# Swap by swap: a minibinder for a NIPSNAP domain protein

A tryptophan on a helix, in the company of several phenylalanines, marks the binding site on this target, a NIPSNAP domain-containing protein. The site also takes in charged helical residues and part of a β-sheet.

Target sequence: MTIYELRVYTTVPGRMPALLARFENHTLKLFEKHGIEQVGFWTTLVGPNCGNELTYLLKWDSLADREKKFNAFSLDPAWLEAKGESERDGAINERVASSFLTPTQFSRLQ

Starting minibinder, 65 residues: MTEAEALAKYKSPSASFFEYPVDDDPDLYKVIYFYDQDSKTGDIIIVHVYKDGSVDVYTTSDAAA

A model of the two together, with the target as the first chain:
């Protein structure tokens, strides 16, 4: 059963550039390494938390697939090094939210 | 912590919950997801239930990329 995971990060004010750099320079490559399918990444143009919000969507073959791949990513020494380096001057995110979604029959994404 | 203790802690009228069996692991028997609409953190609680009756508990915030 295909699952989409909507992830919404709210950064500590002023830390959005560090978050985006971490994704561009480390996270995206590590997602590819671990077979994590990336659907898209968005910043909020207008709305709550504009300037310190990253919204992105991942696709999983199942929740079990997510458990295996995301846990492996989370324990990867290369990821732990990148996270530690990026947070040397303090935490980047003040809130992380996830939702696990199934597509409706009318969705273009299935 | 046991599965019964995890259910007592996380199952509530305000919490949605979803579970699935694990058939391809020697020790892990099922996984349960909880989300409490009244939660202050907004975290999803993920419970790994093992065949020996023990559990491990994780949150979605634990693995922020």
């Amino acid at each position: 059963m295909t699952i989409y995971e909507l992830r919404v990060y709210t950064t500590v004010p002023g830390r959005m550039p560090a978050l985006l750099a971490r994704f561009e320079n480390h996270t995206l490559k590590l997602f590819e390494k671990h077979g994590i399918e990336q659907v898209g990444f968005w910043t909020t143009l207008v709305g709550p938390n504009c300037g310190n919000e990253l919204t992105y969507l991942l696709k999983w073959d199942s929740l079990a697939d997510r458990e295996k791949k995301f846990n492996a990513f989370s324990l990867d020494p290369a990821w732990l090094e990148a996270k530690g380096e990026s947070e040397r001057d303090g935490a980047i995110n003040e809130r992380v939210a996830s939702s696990f979604l199934t597509p409706t029959q009318f969705s273009r994404l299935q | 912590m046991t599965e019964a203790e995890a259910l007592a802690k996380y199952k509530s009228p305000s919490a949605s919950f979803f579970e699935y069996p694990v058939d391809d692991d020697p020790d892990l028997y099922k996984v349960i997801y909880f989300y409490d609409q009244d939660s202050k953190t907004g975290d999803i609680i993920i419970v790994h239930v093992y065949k020996d009756g023990s559990v491990d508990v994780y949150t979605t915030s634990d693995a922020a990329a």

All structures and binding changes here are computed predictions, not laboratory measurements. Each trial applies its swaps to the parent, the best design so far, and is compared with it. Swaps are always in the binder, and target residues are labelled as such.

## Trial 1: Y33→K + I46→R + T60→Y

Y33, on the binder's second strand, lies against target L63 and F100 and hydrogen-bonds to target E67. I46, on the third strand, grazes target R66 and E67, while loop residue T60 rests on target S98 and F100.

The variant comes out behind in the prediction and has no reliable placement. Putting two positive charges near target R66 may be unfavorable, as may losing the ring at position 33.

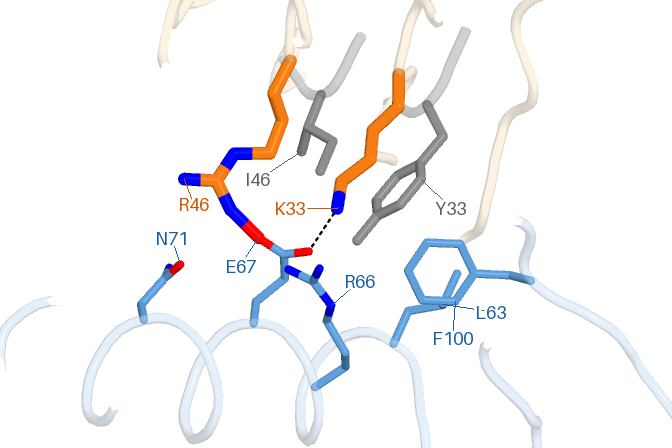
Y33→K + I46→R, with old side chains in gray, new ones in orange, and target L63, R66, E67 and F100 in blue. Here and below, any dashes link polar atoms that lie close in one sampled model; the description keeps to bonds found in a majority of the models.

## Trial 2: D24→L + I44→R

Both positions are in loops. D24 forms a salt bridge with target K68, and I44 leans on target F100.

Predicted affinity decreases. The binder's position is too uncertain to read contacts from, but giving up both a charge pair and a hydrophobic partner for target F100 is a plausible cost.

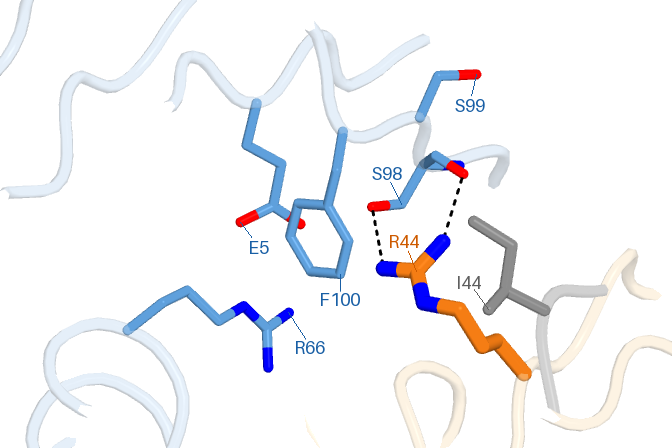
I44→R beside target E5, R66, S98 and F100.

## Trial 3: I46→S + A63→Q

I46 only brushes target R66 and E67. A63, in the binder's C-terminal tail, touches target F70 and hydrogen-bonds through its backbone to target R7.

The pair is predicted to stabilize the complex, and both swaps carry forward. S46 has no lasting contact, while Q63 keeps alanine's interactions and adds a hydrogen bond to target N71. Binder H48 now packs against target E67, and binder T60 against target V96 and A97. Glutamine's reach may help, though the swaps cannot be separated.

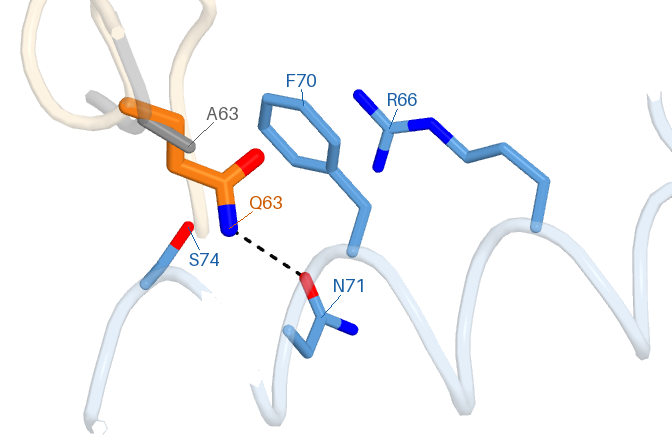
A63→Q with target R66, F70, N71 and S74.

## Trial 4: Y20→L + V22→S

Y20, on the first strand, covers target L63 and A64. V22, in the following loop, just reaches target A64.

This variant falls behind the parent in the prediction. L20 retains only target L63, and S22 makes no consistent contact. Leaving the small hydrophobic surface of target A64 uncovered is a likely reason.

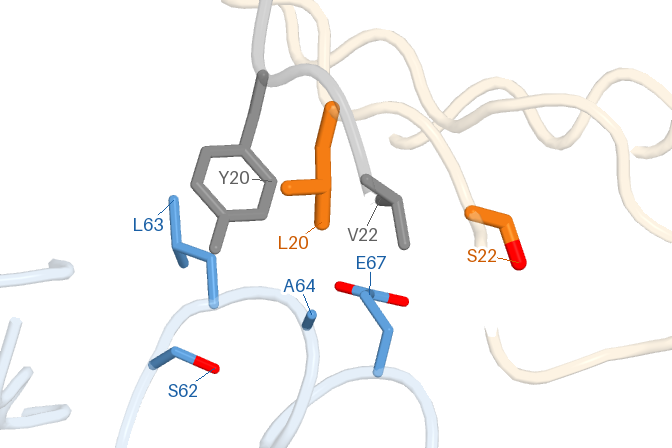
Y20→L + V22→S near target L63, A64 and E67.

## Trial 5: V31→K + T60→V

Binder V31, on the second strand, sits against target E67. T60 lies along target strand residues V96, A97 and S98.

The swaps are expected to reduce affinity, and no dependable bound arrangement emerges. Lysine near glutamate looks attractive on paper, but it may be too long here. Valine keeps threonine's shape while losing a possibly useful hydroxyl.

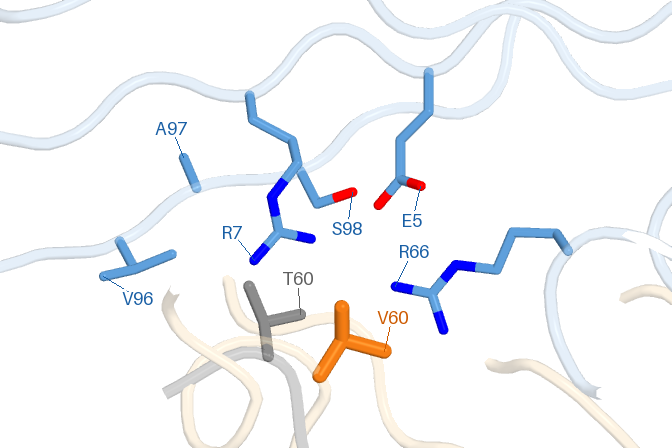
T60→V alongside target V96, A97 and S98.

## Trial 6: D25→E + A64→R + A65→L

Loop residue D25 has no regular partner, and binder A64 touches target V96. The terminal A65 nestles among target F31, F73 and W79, with backbone hydrogen bonds to target Y9, R22 and T27.

Predicted affinity decreases sharply, and the binder cannot be placed with confidence. Enlarging two neighboring residues at once may keep the tail from seating in this aromatic pocket.

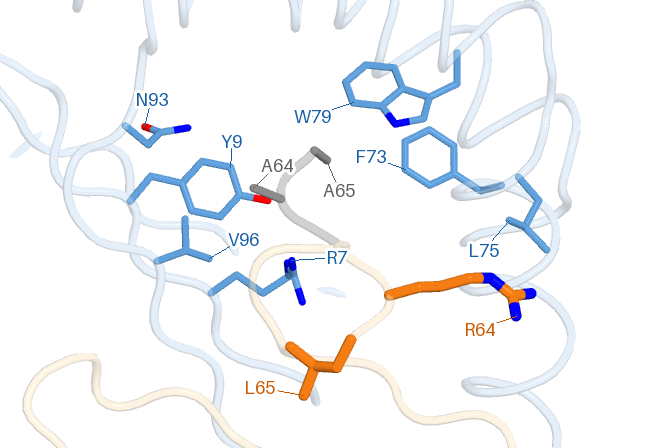
A64→R + A65→L laid onto the parent's pose, near target Y9, F73, W79 and V96.

## Trial 7: Y20→F + Q63→E

Y20 contacts target L63 and A64. Q63 rests on target F70 and hydrogen-bonds to target R7 and N71.

The variant comes out ahead in the prediction and becomes the parent. F20 extends its packing to target E67. E63 trades the bond to target N71 for a salt bridge with target R66, though it sits near the like-charged target E67. Binder D24 regains its bridge to target K68, and binder H48 loses its packing on target E67. Either the ring's fit or the charge pairs could explain the gain.

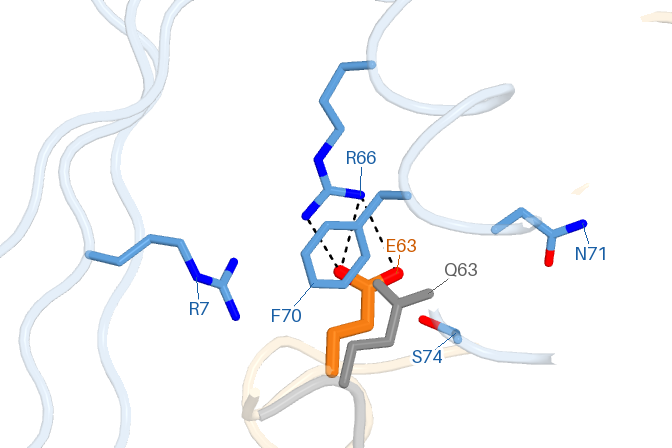
Q63→E among target R7, R66, F70 and N71.

## Trial 8: F18→M + I44→F

F18, on the first strand, meets target L63, and I44 meets target F100.

The combination is predicted to destabilize the complex substantially. M18 still touches target L63, and F44 touches target S98 as well as F100. The contacts do not explain so large a loss.

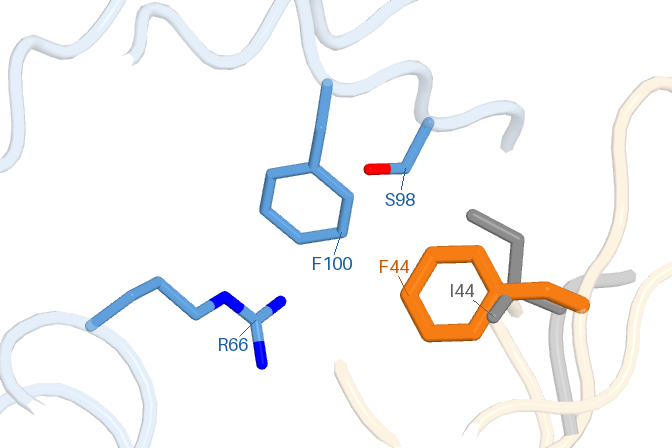
I44→F with target R66, S98 and F100.

## Trial 9: S46→Y + E63→Q

S46 hardly reaches target E67. E63 pairs with target R66, close to the negative charge of target E67.

Predicted affinity increases, so both swaps are kept. Y46 lies against target R66 and F100. Q63 hydrogen-bonds to target R66 and retains target R7 and F70. The ring probably fills space that serine leaves empty, while the neutral amide may engage the arginine without repelling the glutamate beside it.

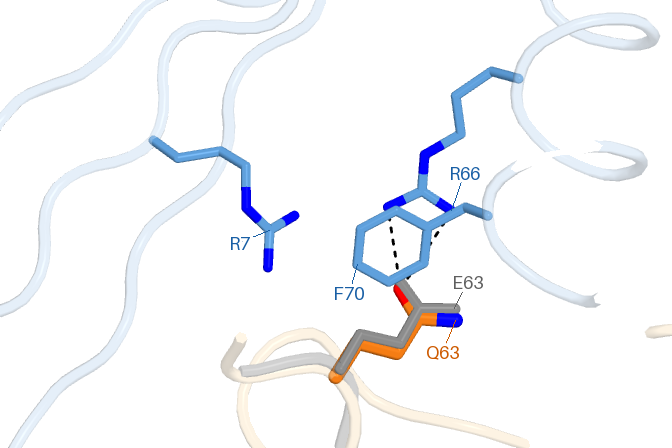
E63→Q beside target R7, R66 and F70.

## Trial 10: F20→Y + S61→P

F20 spans target L63, A64 and E67. S61, in the tail, skims target V96.

The variant comes out far behind in the prediction. Y20 hydrogen-bonds to target E67, and P61 has no stable contact. Binder Y46 gains interactions with target R66 and E67, but binder V31 leaves target E67, and binder Y33 loses both its bond to that glutamate and its packing on target L63. The added hydroxyl may compete with Y33, or proline may constrain the tail awkwardly.

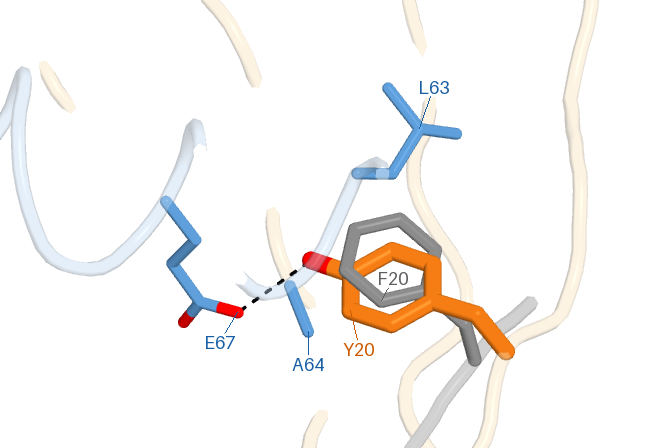
F20→Y against target L63, A64 and E67.

## Trial 11: F18→I + D24→W + A64→V

F18 touches target L63, D24 bridges to target K68, and binder A64 rests on target V96.

Together the swaps are expected to enhance affinity, and all three enter the parent. I18 keeps target L63, W24 lies across target E67 and K68, and V64 shifts to target Y9. Binder Y46 loses target R66, and binder A65 loses target W79. Charged side chains have hydrocarbon stems that a broad ring can cover, which may contribute, but valine's new seat could matter as much.

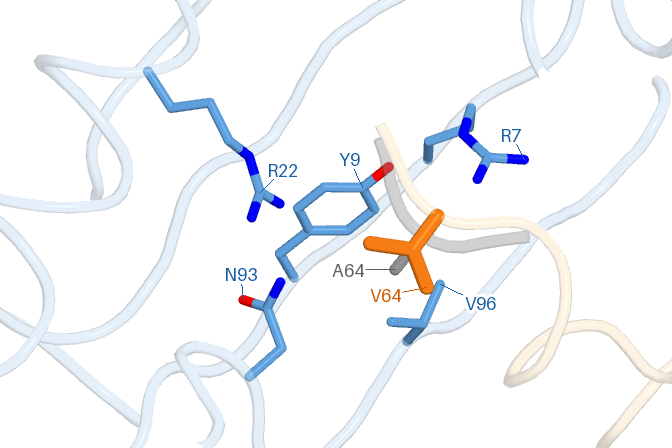
A64→V near target Y9, R22, N93 and V96.

## Trial 12: V22→L + T60→G

Binder V22 sits on target A64, and T60 runs along target V96, A97 and S98.

The prediction puts this variant behind. L22 adds target E67 and binder I44 adds target S98, but G60 keeps only a faint touch on target V96. Glycine has no side chain to offer the strand and probably loosens the tail too.

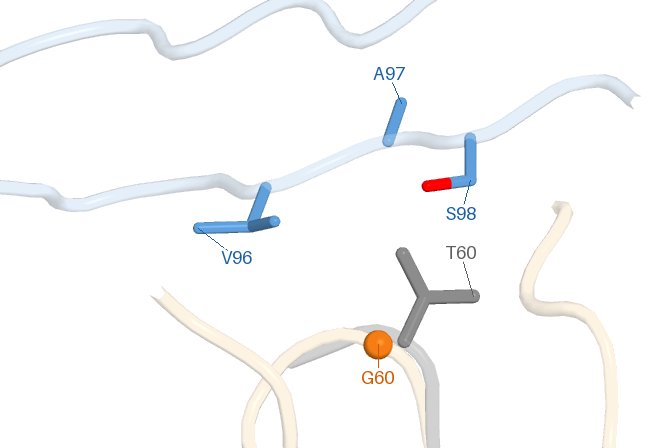
T60→G opposite target V96, A97 and S98.

## Trial 13: Y46→E + A65→G

Y46 leans on target F100. A65 contacts target F31 and F73, with its backbone bonded to target Y9, R22 and T27.

These swaps are predicted to destabilize the complex. E46 gives up target F100 for a salt bridge with target R66, next to the like charge of target E67. G65 loses the aromatic packing and the bond to target T27. Binder V64 gains target K83 and V96, while binder T60 loses target V96 and A97. The lost packing seems to outweigh the new charge pair.

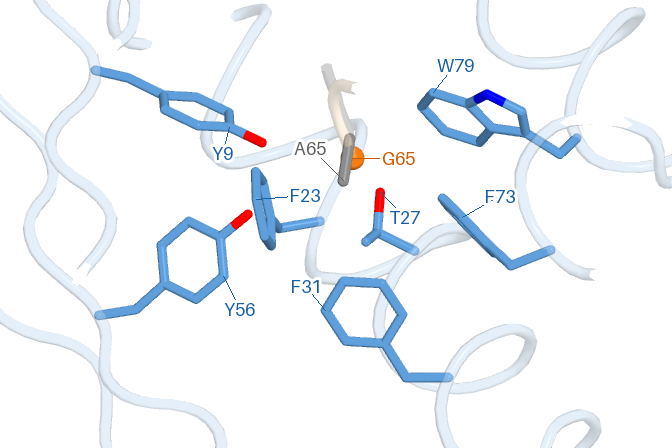
A65→G among target Y9, T27, F31, F73 and W79.

## Trial 14: V31→I + I44→M

Binder V31 abuts target E67, and I44 abuts target F100.

Predicted affinity decreases steeply. Both contacts survive, and M44 adds target S98. Binder Y33 also gains a hydrogen bond to target R66, and binder V64 reaches target V96. Nothing in these contacts accounts for the drop, so conservative swaps should not be assumed harmless.

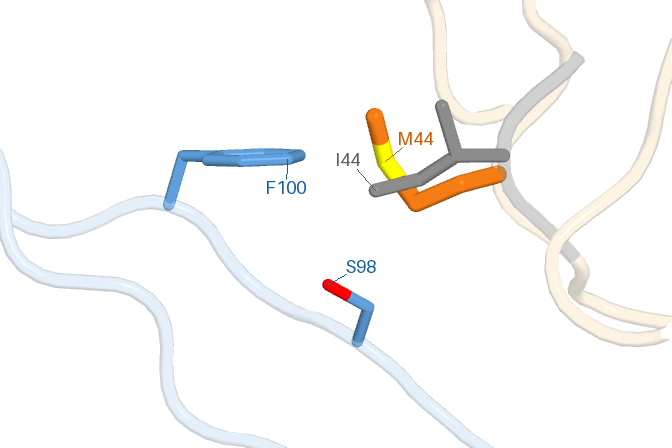
I44→M next to target S98 and F100.

## Trial 15: F20→R + A65→W

F20 covers target L63, A64 and E67, while A65 occupies the pocket at target F31 and F73.

The pair is expected to reduce affinity greatly. R20 holds only target L63. W65 reaches target R7, F31, I36, Y56, W60, F70 and F73, but loses the backbone bond to target R22. Binder Y46 gains target R66 and E67, whereas binder I18 leaves target L63 and binder Y33 leaves target F100. The bulky ring may shift the whole binder, and arginine probably suits the hydrophobic patch poorly.

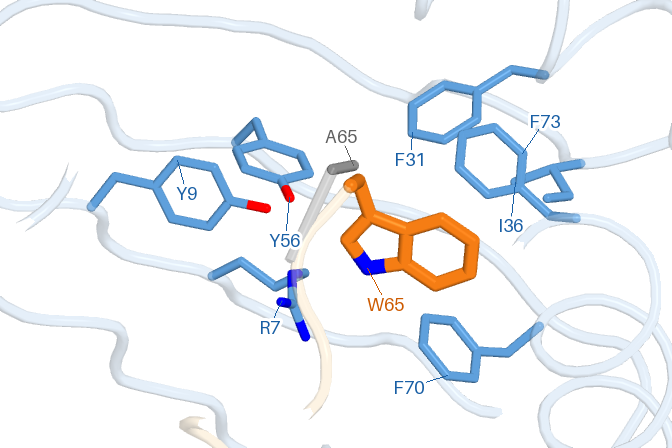
A65→W with target F31, I36, Y56, F70 and F73.

## Trial 16: Y33→I + A65→L

Y33 contacts target L63, E67 and F100 and hydrogen-bonds to the glutamate. A65 touches target F31 and F73.

In the prediction, the variant comes out behind. I33 keeps only target L63. L65 adds target F70 and W79 but loses the bond to target T27. Binder I44 picks up target S98, and binder Y46 picks up target R66 and E67. The extra packing apparently cannot replace the tyrosine's interactions and the tail's lost bond.

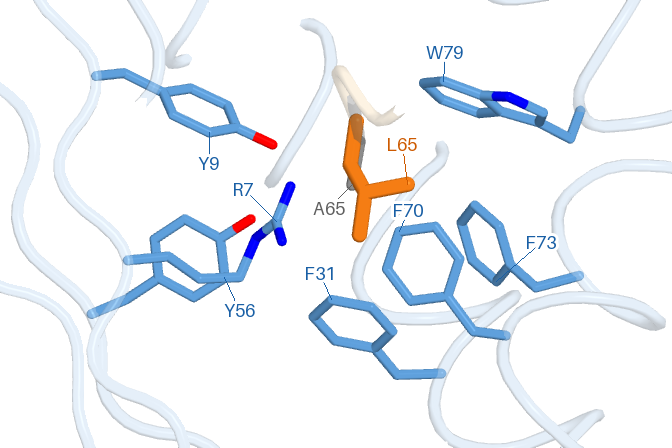
A65→L among target F31, F70, F73 and W79.

## Trial 17: W24→D + Q63→E

W24 lies over target E67 and K68. Q63 touches target F70 and hydrogen-bonds to target R7 and R66.

Predicted affinity decreases. D24 forms a salt bridge with target K68 and E63 with target R66, but target E67 loses the ring's cover and acquires a negative neighbor. Repulsion and the cost of shedding water may cancel the bridges' benefit. This hints that the gain in trial 7 owes more to F20 than to E63.

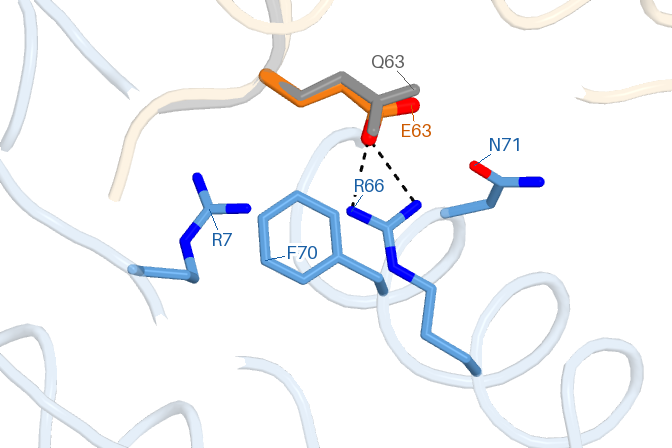
Q63→E near target R7, R66, F70 and N71.

## Trial 18: W24→Q + D43→I

W24 again starts on target E67 and K68, and loop residue D43 grazes target V96.

Predicted affinity is essentially unchanged, and the parent stays. Q24 only brushes target K68, and I43 remains marginal at target V96. Binder G42 gains a backbone-to-backbone hydrogen bond with target S98, which binder I44 now touches too. Either these gains offset the missing ring, or the tryptophan contributes little.

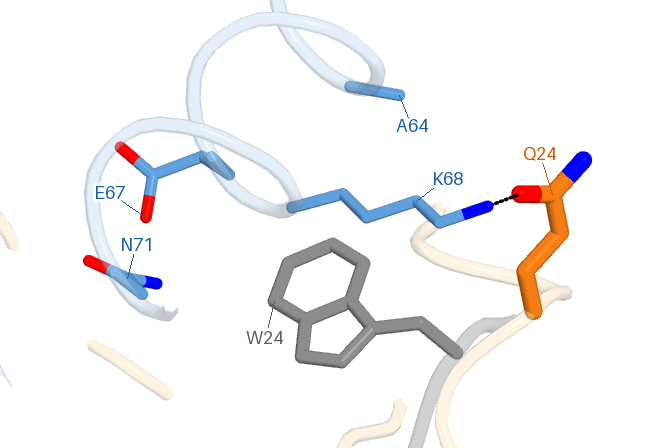
W24→Q beside target A64, E67, K68 and N71.

## Trial 19: Y46→F + V64→R

Y46 rests on target F100, and binder V64 on target Y9.

The swaps are expected to reduce affinity and are not kept. F46 retains target F100, while R64 leaves target Y9 for target K83 and V96. A long, positive side chain may be uncomfortable near the target's arginines, although the missing hydroxyl at position 46 could also matter.

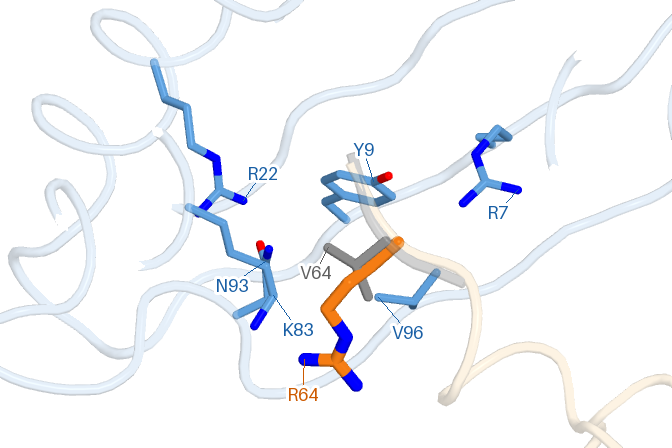
V64→R with target R7, Y9, R22, K83 and V96.

## The resulting design

The best design is the one from trial 11. It differs from the start by F18→I + Y20→F + D24→W + I46→Y + A63→Q + A64→V and comes out far ahead of it in the prediction, with a confidently modelled interface.

Final sequence: MTEAEALAKYKSPSASFIEFPVDWDPDLYKVIYFYDQDSKTGDIIYVHVYKDGSVDVYTTSDQVA

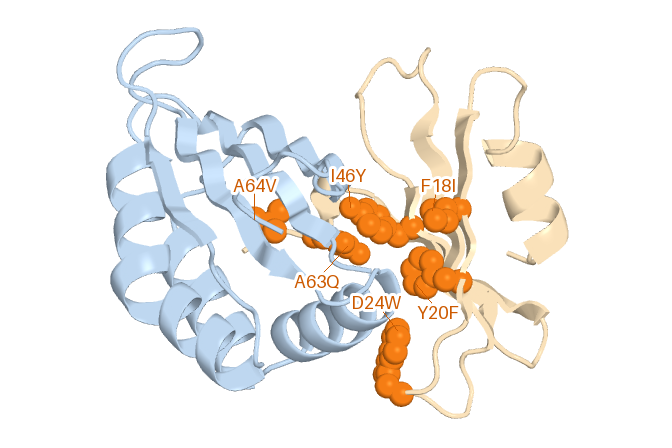
The whole final complex, with the target in pale blue, the binder in pale orange, and side chains that differ from the start as orange spheres.

## What this target wants from a binder

Every trial combines swaps, so preferences at single positions are inferences.

The predictions favor a hydrophobic and aromatic sheet face over target L63, A64, E67 and F100. On the binder, that means isoleucine at 18, phenylalanine at 20, valine at 22 and 31, isoleucine at 44, and tyrosine at 33 and 46. Binder Y33 and H48 supply hydrogen bonds to target E67. Position 24 looks more permissive, with tryptophan suitable but not clearly required.

They also favor a tail that follows the target's strand and ends compactly in the aromatic pocket. Binder T60 lies on target V96, A97 and S98, and neutral Q63 bonds to target R7 and R66. A small hydrophobic residue at binder position 64 meets target Y9. The terminal alanine touches target F31 and F73 while its backbone bonds to target Y9, R22 and T27.

The predictions disfavor variants with charges on the binder's sheet face, longer side chains at 31 or 44, glycine or proline in the tail, arginine at 64, or bulk at 65. Added salt bridges and extra packing often accompany lower predicted affinity here, so a new contact is best weighed against the interactions it displaces.